How does a binder grip a surface where oily and charged side chains lie side by side? Covering nonpolar groups can favor binding, but shutting a charge away from water is costly unless it gains a partner. That is the problem posed by a patch of strands and loops on this target, an AraC family ligand binding domain-containing protein from Savagea.

Target sequence: MQKYHIPKQSKKVQAIIQSPPLHVMTVQLKEGEQLAKHQVGRHVLIIVREGRVIFEGESGTFPLTQDDVFHMHPDTPHSVTAVEDTQFFLIQYDE

Starting binder, an 88-residue helical miniprotein: SLTFEKAAAVILRVFRERGASEEDLEAIRRRREELRRIFEEAVRRGFSSEDVKVLMVYLAGRGIPGLMRIFFKHKRRFLEELERAEAQ

Modelled complex:
């Protein structure tokens, strides 16, 4: 069992757990900041720690807050825009 | 409850009040049917009322710098006015 401390102020992308097939990162975005359209070849879970972001993809546009868990299948193209200062956990995993 | 007609009216009004150009306001009007489809789909998918409000304002101004500046500066105002319209 291991405990990881996650600071409230972090780099834009900061690795927290690198234990394949599991990867856990934090993403820190300032209001109006965007991650350009891209995709990942793994399952992705998004859990918002604080703030509000909008995920845009071909199947829709999804505002996310602390009350939400968001899942993307492998190879789902998406972009991300921060509506306000936001930190979210980005969890990637394979089978 | 919040209807698309109420939301669209509030969004246009607040953008105008906060200094949107007539060209940018017309761009929102041209998006009306696209925004209606997205509103209806978001409701069908069970998005929260707050999420629908944020989504509608964001998409109304998406890709238009003048509107996005107003959105980020005044997002609280948009949400307050949409909440009032919803309560009617």
């Amino acid at each position: 069992m291991q405990k990881y401390h996650i600071p409230k102020q972090s780099k834009k992308v900061q690795a927290i757990i690198q234990s394949p097939p599991l990867h856990v990162m934090t993403v820190q975005l300032k209001e109006g900041e965007q991650l350009a359209k891209h995709q990942v070849g793994r399952h992705v879970l998004i859990i918002v720690r604080e703030g509000r972001v909008i995920f845009e993809g071909e199947s829709g546009t999804f505002p996310l807050t602390q009350d939400d868990v968001f899942h993307m299948h492998p190879d789902t193209p998406h972009s991300v825009t921060a509506v306000e200062d936001t930190q979210f956990f980005l969890i990637q995993y394979d089978e | 409850s919040l209807t698309f007609e109420k939301a669209a009216a509030v969004i246009l009004r607040v953008f105008r009040e906060r200094g949107a150009s007539e060209e940018d306001l017309e761009a929102i009007r041209r998006r009306r049917e696209e925004l209606r489809r997205i509103f209806e789909e978001a409701v069908r998918r069970g998005f929260s009322s707050e999420d629908v409000k944020v989504l509608m304002v964001y998409l109304a101004g998406r890709g238009i710098p003048g509107l996005m500046r107003i959105f980020f500066k005044h997002k609280r105002r948009f949400l307050e006015e949409l909440e009032r319209a919803e309560a009617q």

All structures and binding effects here are predictions and may be mistaken. Each variant is built from and compared with the working design, the best so far, which is initially the starting binder. Replacements are always in the binder and carry forward only where stated.

Q: Would K6->R with F72->L likely compromise the binder's hold? K6, in helix 1, has no steady target contact; F72, in helix 4, packs against target E31, G32 and V83.

A: Yes, severely, the prediction says. No reliable bound pose emerges, so neither replacement can be singled out.

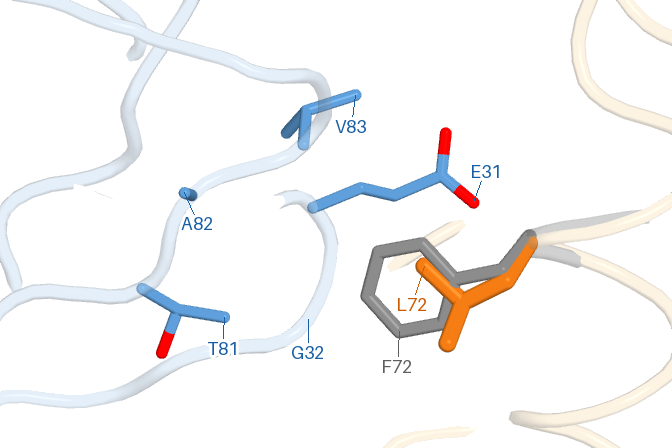
F72->L, overlaid on the earlier pose near target E31, G32 and V83, with the old side chain gray, the new orange and target residues blue. Only one of the repeated predictions is pictured each time, with dashes for its possible hydrogen bonds; the text goes by what most predictions agree on, which may be fewer bonds.

Q: Suppose someone swaps in F47->M and D51->M. Is that an upgrade? Loop residue F47 rests on target F62 and P63. D51, in helix 3, forms a salt bridge with target R52, touches P63 and lies near the like-charged D68.

A: No, a large predicted downgrade, with no dependable pose. Methionine cannot pair with arginine's charge, which may contribute.

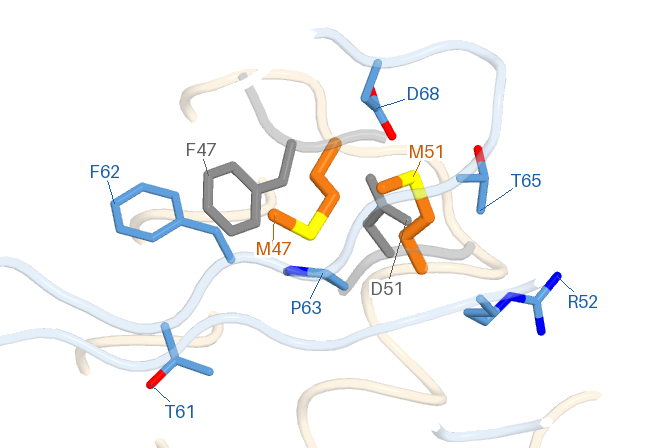
F47->M and D51->M near target R52, F62, P63 and D68.

Q: What's the likely effect of L12->E, A27->L and F72->L? L12 (helix 1) and A27 (helix 2) make no lasting target contact; F72 covers target E31, G32 and V83.

A: Likely a large loss in binding. The binder's placement becomes uncertain, and contacts do not reveal why.

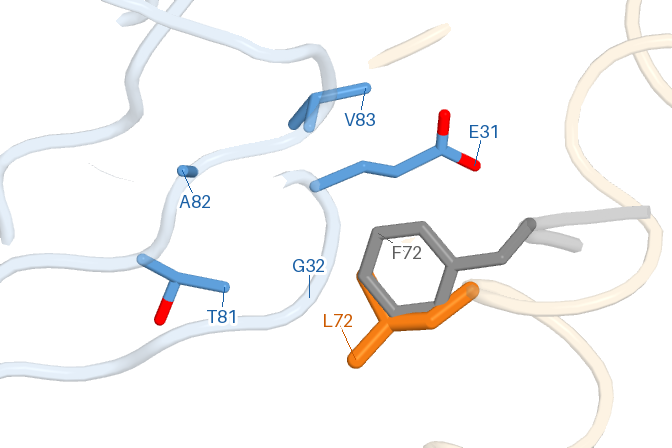
F72->L near target E31, G32 and V83.

Q: True or false: a variant with L12->E, F47->D and F72->L would outperform the working design. L12 is off the interface, F47 meets target F62 and P63, and F72 meets target E31, G32 and V83.

A: False, a near tie is predicted. E12 stays uninvolved, D47 grazes target P63, and L72 retains only target V83. Binder R45 shifts its backbone hydrogen bond from target S59 to T61, and binder K75 gains one to the backbone of target V83, perhaps offsetting the lost packing.

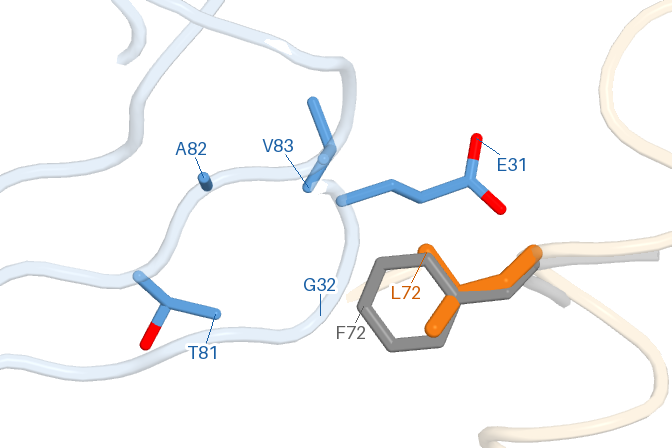
F72->L beside target E31, G32 and V83.

Q: Would E50->Y with V54->D likely weaken the hold? Both helix 3 residues lean on target R52, and E50 also forms a salt bridge with it.

A: Yes, a much weaker hold is expected, and no convincing pose appears. Aspartate at 54 may be a poor substitute for both the original charge pair and the nonpolar packing.

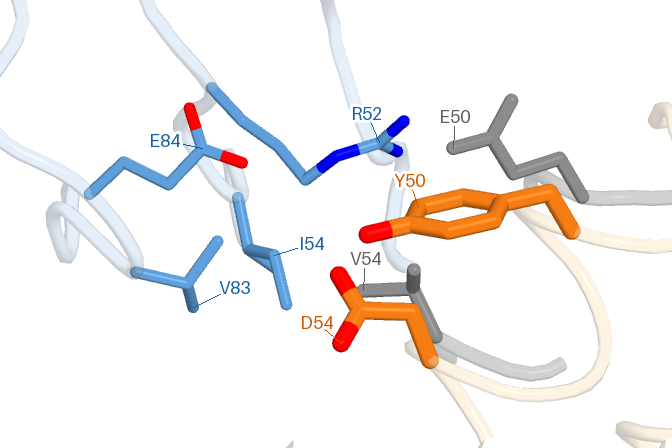
E50->Y and V54->D near target R52, I54 and V83.

Q: Suppose F47->M and V54->T go in. Would binding benefit? F47 contacts target F62 and P63; V54 contacts target R52.

A: No, a predicted downgrade. M47 only brushes target P63, T54 packs against target V83 instead of R52, and binder R45 loses its hydrogen bond to target S59. The lost contacts plausibly outweigh the new one.

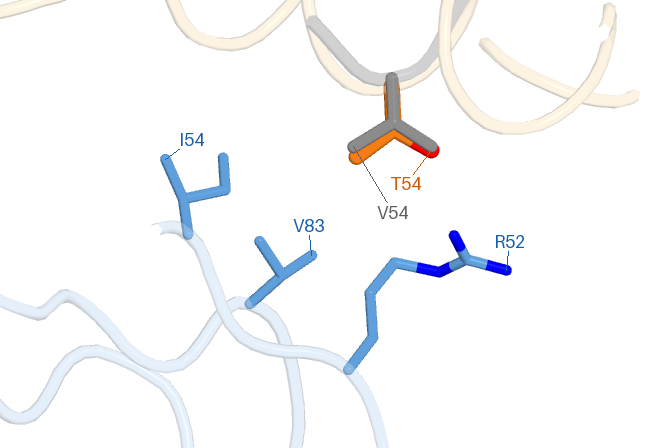
V54->T near target R52, I54 and V83.

Q: What should R62->K with F72->N do? Loop residue R62 packs against target E56 and pairs with its charge; F72 lies over target E31, G32 and V83.

A: Binding likely falls sharply, with no trustworthy pose. Polar asparagine may suit the valine poorly, though the lysine could also matter.

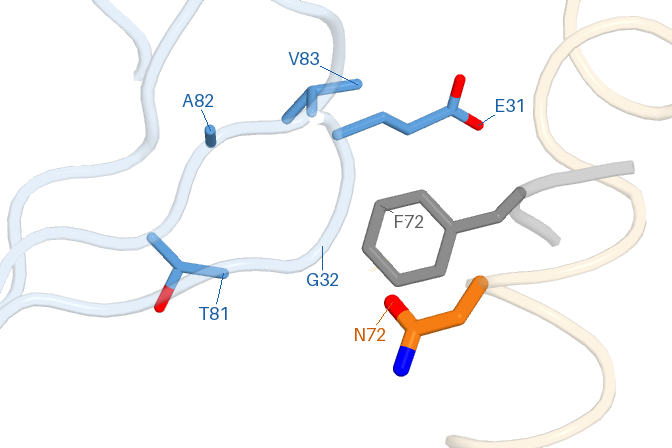
F72->N near target E31, G32 and V83.

Q: True or false: L12->E, L59->A and G63->D together would beat the working design. None of these residues, in helix 1, helix 3 and a loop respectively, steadily touches the target.

A: True, by prediction, and all three carry forward. The new residues stay off the target too, but binder V54 adds packing with target V83 and binder R62 a hydrogen bond to target T61, while binder L55 leaves target P63. The benefit seems indirect, perhaps a resettling of helix 3 and the following loop.

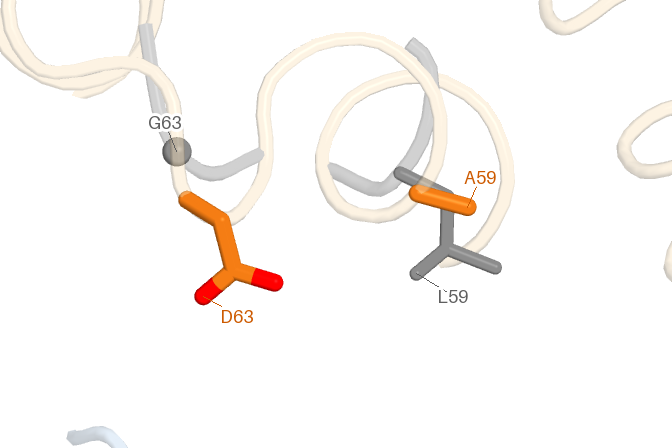
L59->A and G63->D, with no target residue close enough to draw.

Q: Would R45->I, E50->V and V54->T likely loosen the grip? R45, in helix 2, hydrogen-bonds to the backbone of target S59 and lies against target F62. E50 pairs with target R52, and V54 touches target R52 and V83.

A: Yes, greatly, according to the model, which finds no clear pose. Isoleucine and valine side chains cannot supply the hydrogen bond or salt bridge, a possible cause.

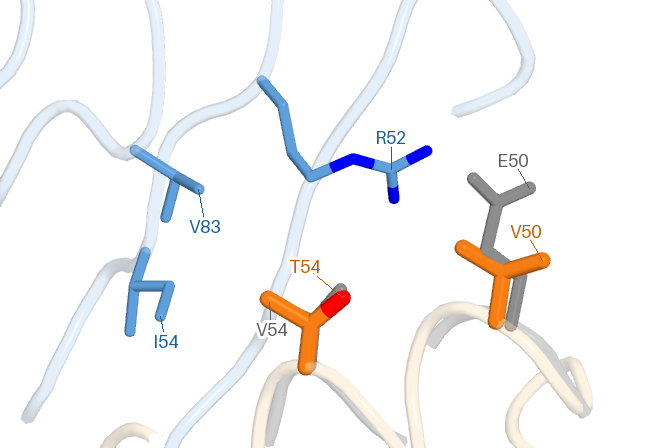
E50->V and V54->T near target R52, I54 and V83.

Q: Suppose the replacements are F47->L, R62->K and F72->I. Is that an improvement? F47 touches target F62 and P63, R62 bonds with target E56 and T61, and F72 touches target E31, G32 and V83.

A: No, a steep computed decline. L47 loses contact, K62 keeps the salt bridge but misses target T61, and I72 misses target V83. Binder R45, V54 and Y58 also let go of target S59, V83 and T81 respectively, suggesting widespread loosening.

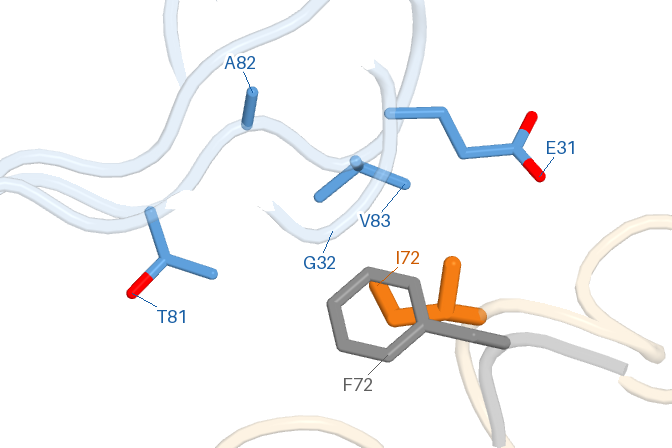
F72->I near target E31, G32 and V83.

Q: What's the likely effect of F47->D with F72->L? F47 still rests on target F62 and P63, and F72 on target E31, G32 and V83.

A: Likely a gain in binding, and both join the working design. D47 skims target P63, and L72 packs against target E31 and V83. Binder R45 again switches from target S59 to T61, and binder K75 bonds to the backbone of target V83. Binder L55 regains target P63 as binder V54 leaves target V83.

The smaller side chains may let their neighbors settle better. This pair gave only a predicted tie without L59->A and G63->D, so its value apparently depends on context.

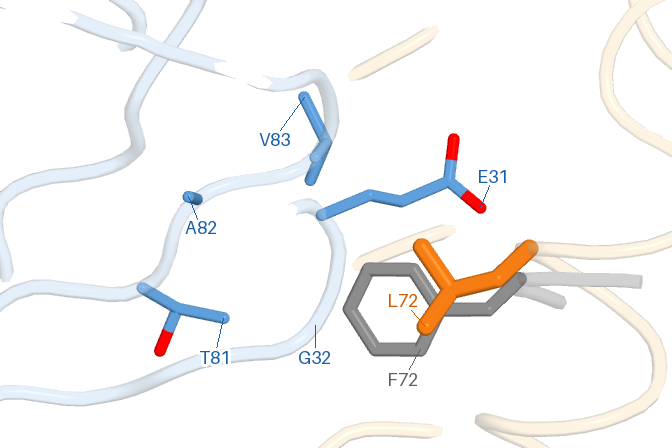
F72->L alongside target E31, G32 and V83.

Q: True or false: E41->D with L55->H would outperform the working design. E41, in helix 2, just reaches target S59; L55, in helix 3, nestles against target T61 and P63.

A: False, it is predicted to fall far short, lacking a settled pose. Histidine's polar ring may fit badly where leucine packed, although its effect is not isolated.

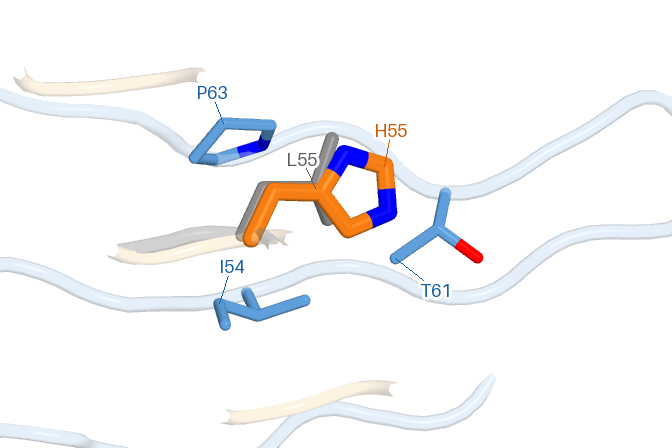
L55->H near target I54, T61 and P63.

Q: Would F71->L with K75->R likely compromise the hold? In helix 4, F71 packs against target V83, while K75 pairs with target E31 and bonds to the backbone of V83.

A: Yes, badly, in the prediction, and no reliable pose remains. Both replacements preserve chemical class, so shape may matter here.

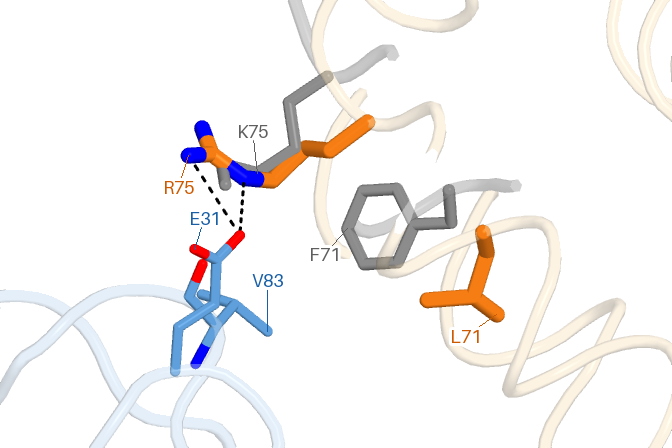
F71->L and K75->R near target E31 and V83.

Q: Suppose someone tries D47->Y, F71->P and K75->Y. Is that an upgrade? D47 grazes target P63, F71 covers target V83, and K75 bonds with target E31 and V83.

A: No, a major predicted downgrade, with the pose unresolved. Proline could disrupt helix 4, and tyrosine lacks lysine's positive charge.

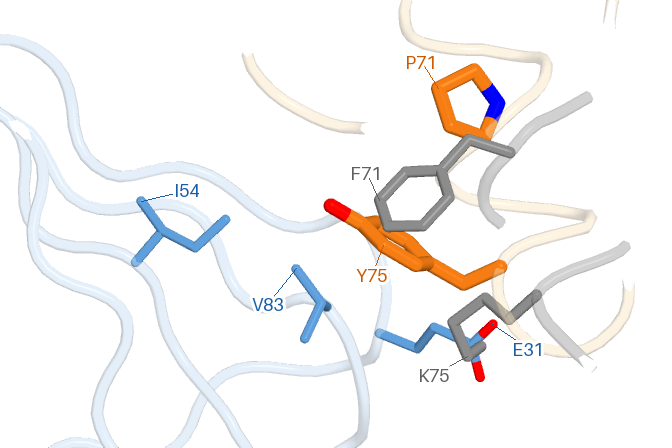
F71->P and K75->Y near target E31, I54 and V83.

Q: What would R45->K, E50->D and Y58->E likely do? R45 contacts target T61 and F62, and E50 pairs with target R52. Y58, in helix 3, packs against target I54, E56 and T81, hydrogen-bonding to the latter two.

A: A heavy loss in binding is expected, with no credible pose. Glutamate would remove the ring and put negative charge near target E56, while the shorter replacements at 45 and 50 may not reach their partners.

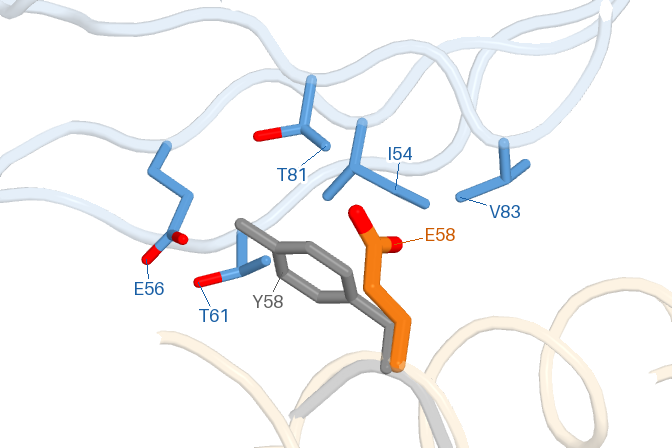
Y58->E, overlaid on the earlier pose near target I54, E56 and T81.

Q: True or false: D51->L with V54->A would surpass the working design. D51 pairs with target R52 and sits by P63 and D68; V54 packs against target R52.

A: False, it would trail far behind in predicted binding, without a definite pose. Any relief from repulsion by target D68 probably cannot repay the lost salt bridge and packing.

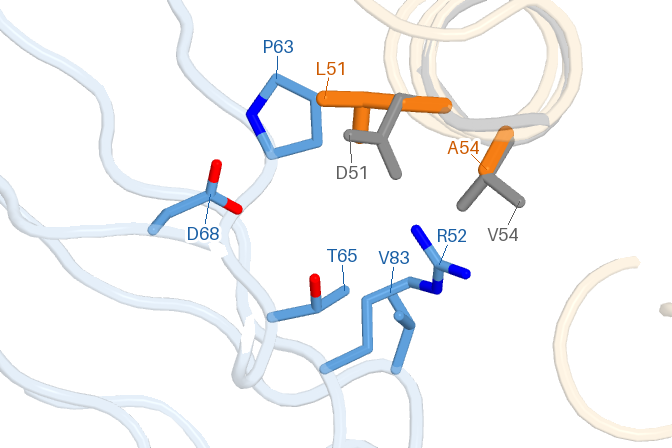
D51->L and V54->A, overlaid on the earlier pose near target R52, P63 and D68.

Q: Would R62->Q with L67->F likely weaken the hold? R62 forms a salt bridge with target E56 and a hydrogen bond with target T61; L67, in helix 4, has no regular target contact.

A: Yes, the modelled hold is much weaker. Q62 only hydrogen-bonds to target E56, F67 stays off the target, and binder M68 newly touches target T81. Neutral glutamine probably cannot match arginine's attraction and reach.

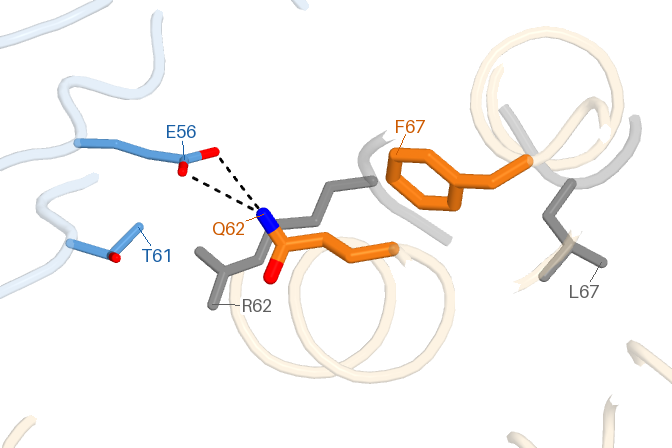
R62->Q and L67->F near target E56 and T61.

Q: Suppose Y58->F, R62->E and M68->E go in. Would that help? Y58 packs against target I54, E56 and T81 and bonds to the latter two, R62 engages target E56 and T61, and M68 (helix 4) makes no steady contact.

A: No, a large computed downgrade. F58 keeps the packing but, lacking a hydroxyl, loses the hydrogen bonds. E62 faces the like charge of target E56, and E68 stays uninvolved. Repulsion and lost bonds plausibly combine.

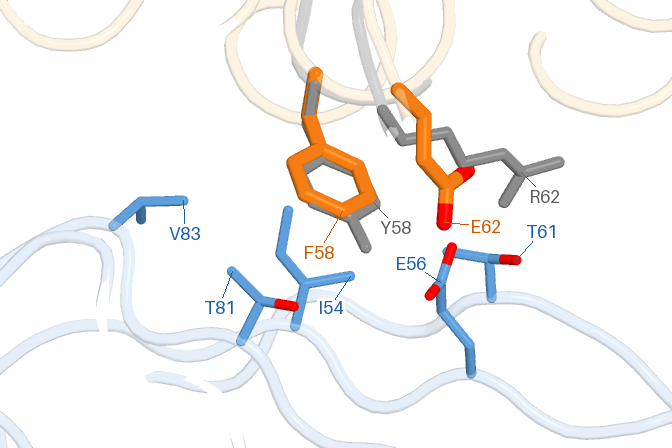
Y58->F and R62->E near target I54, E56, T61 and T81.

The best design overall carries L12->E, F47->D, L59->A, G63->D and F72->L. It is predicted to bind far better than the starting binder, with a confidently modelled interface.

Final sequence: SLTFEKAAAVIERVFRERGASEEDLEAIRRRREELRRIFEEAVRRGDSSEDVKVLMVYAAGRDIPGLMRIFLKHKRRFLEELERAEAQ

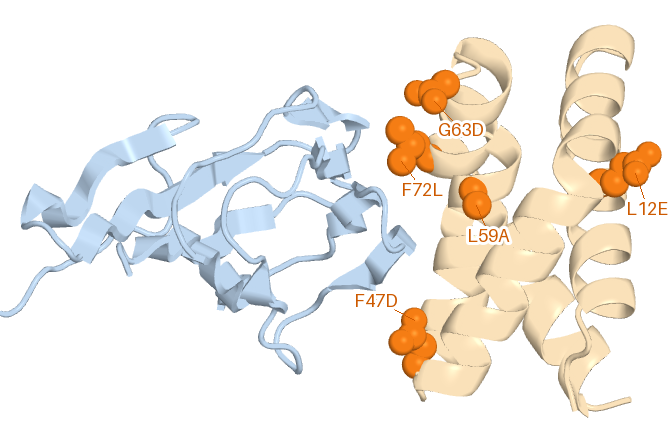
The final complex, with the target pale blue, the binder pale orange and the changed side chains as orange spheres.

What, then, does this target want? The predictions favor complementary charges: binder E50 and D51 for target R52, binder R62 for target E56, and binder K75 for target E31. They also favor hydrogen bonds from binder R45 and R62 to target T61, and from binder K75 to the backbone of target V83.

Among those polar contacts, the favored packing comes from binder V54 against target R52, binder L55 against target T61 and P63, and binder F71 and L72 around target V83. Tyrosine at binder position 58 offers both a ring for target I54 and a hydroxyl for target E56 and T81. Aspartate at 47 and leucine at 72 are favored together in the company of E12, A59 and D63, which never steadily touch the target.

The predictions argue against removing salt bridges, placing an acid beside target E56, making positions 54, 55 or 72 polar, or assuming that lysine and arginine are interchangeable. Because replacements always came in groups, each single-position preference remains an inference.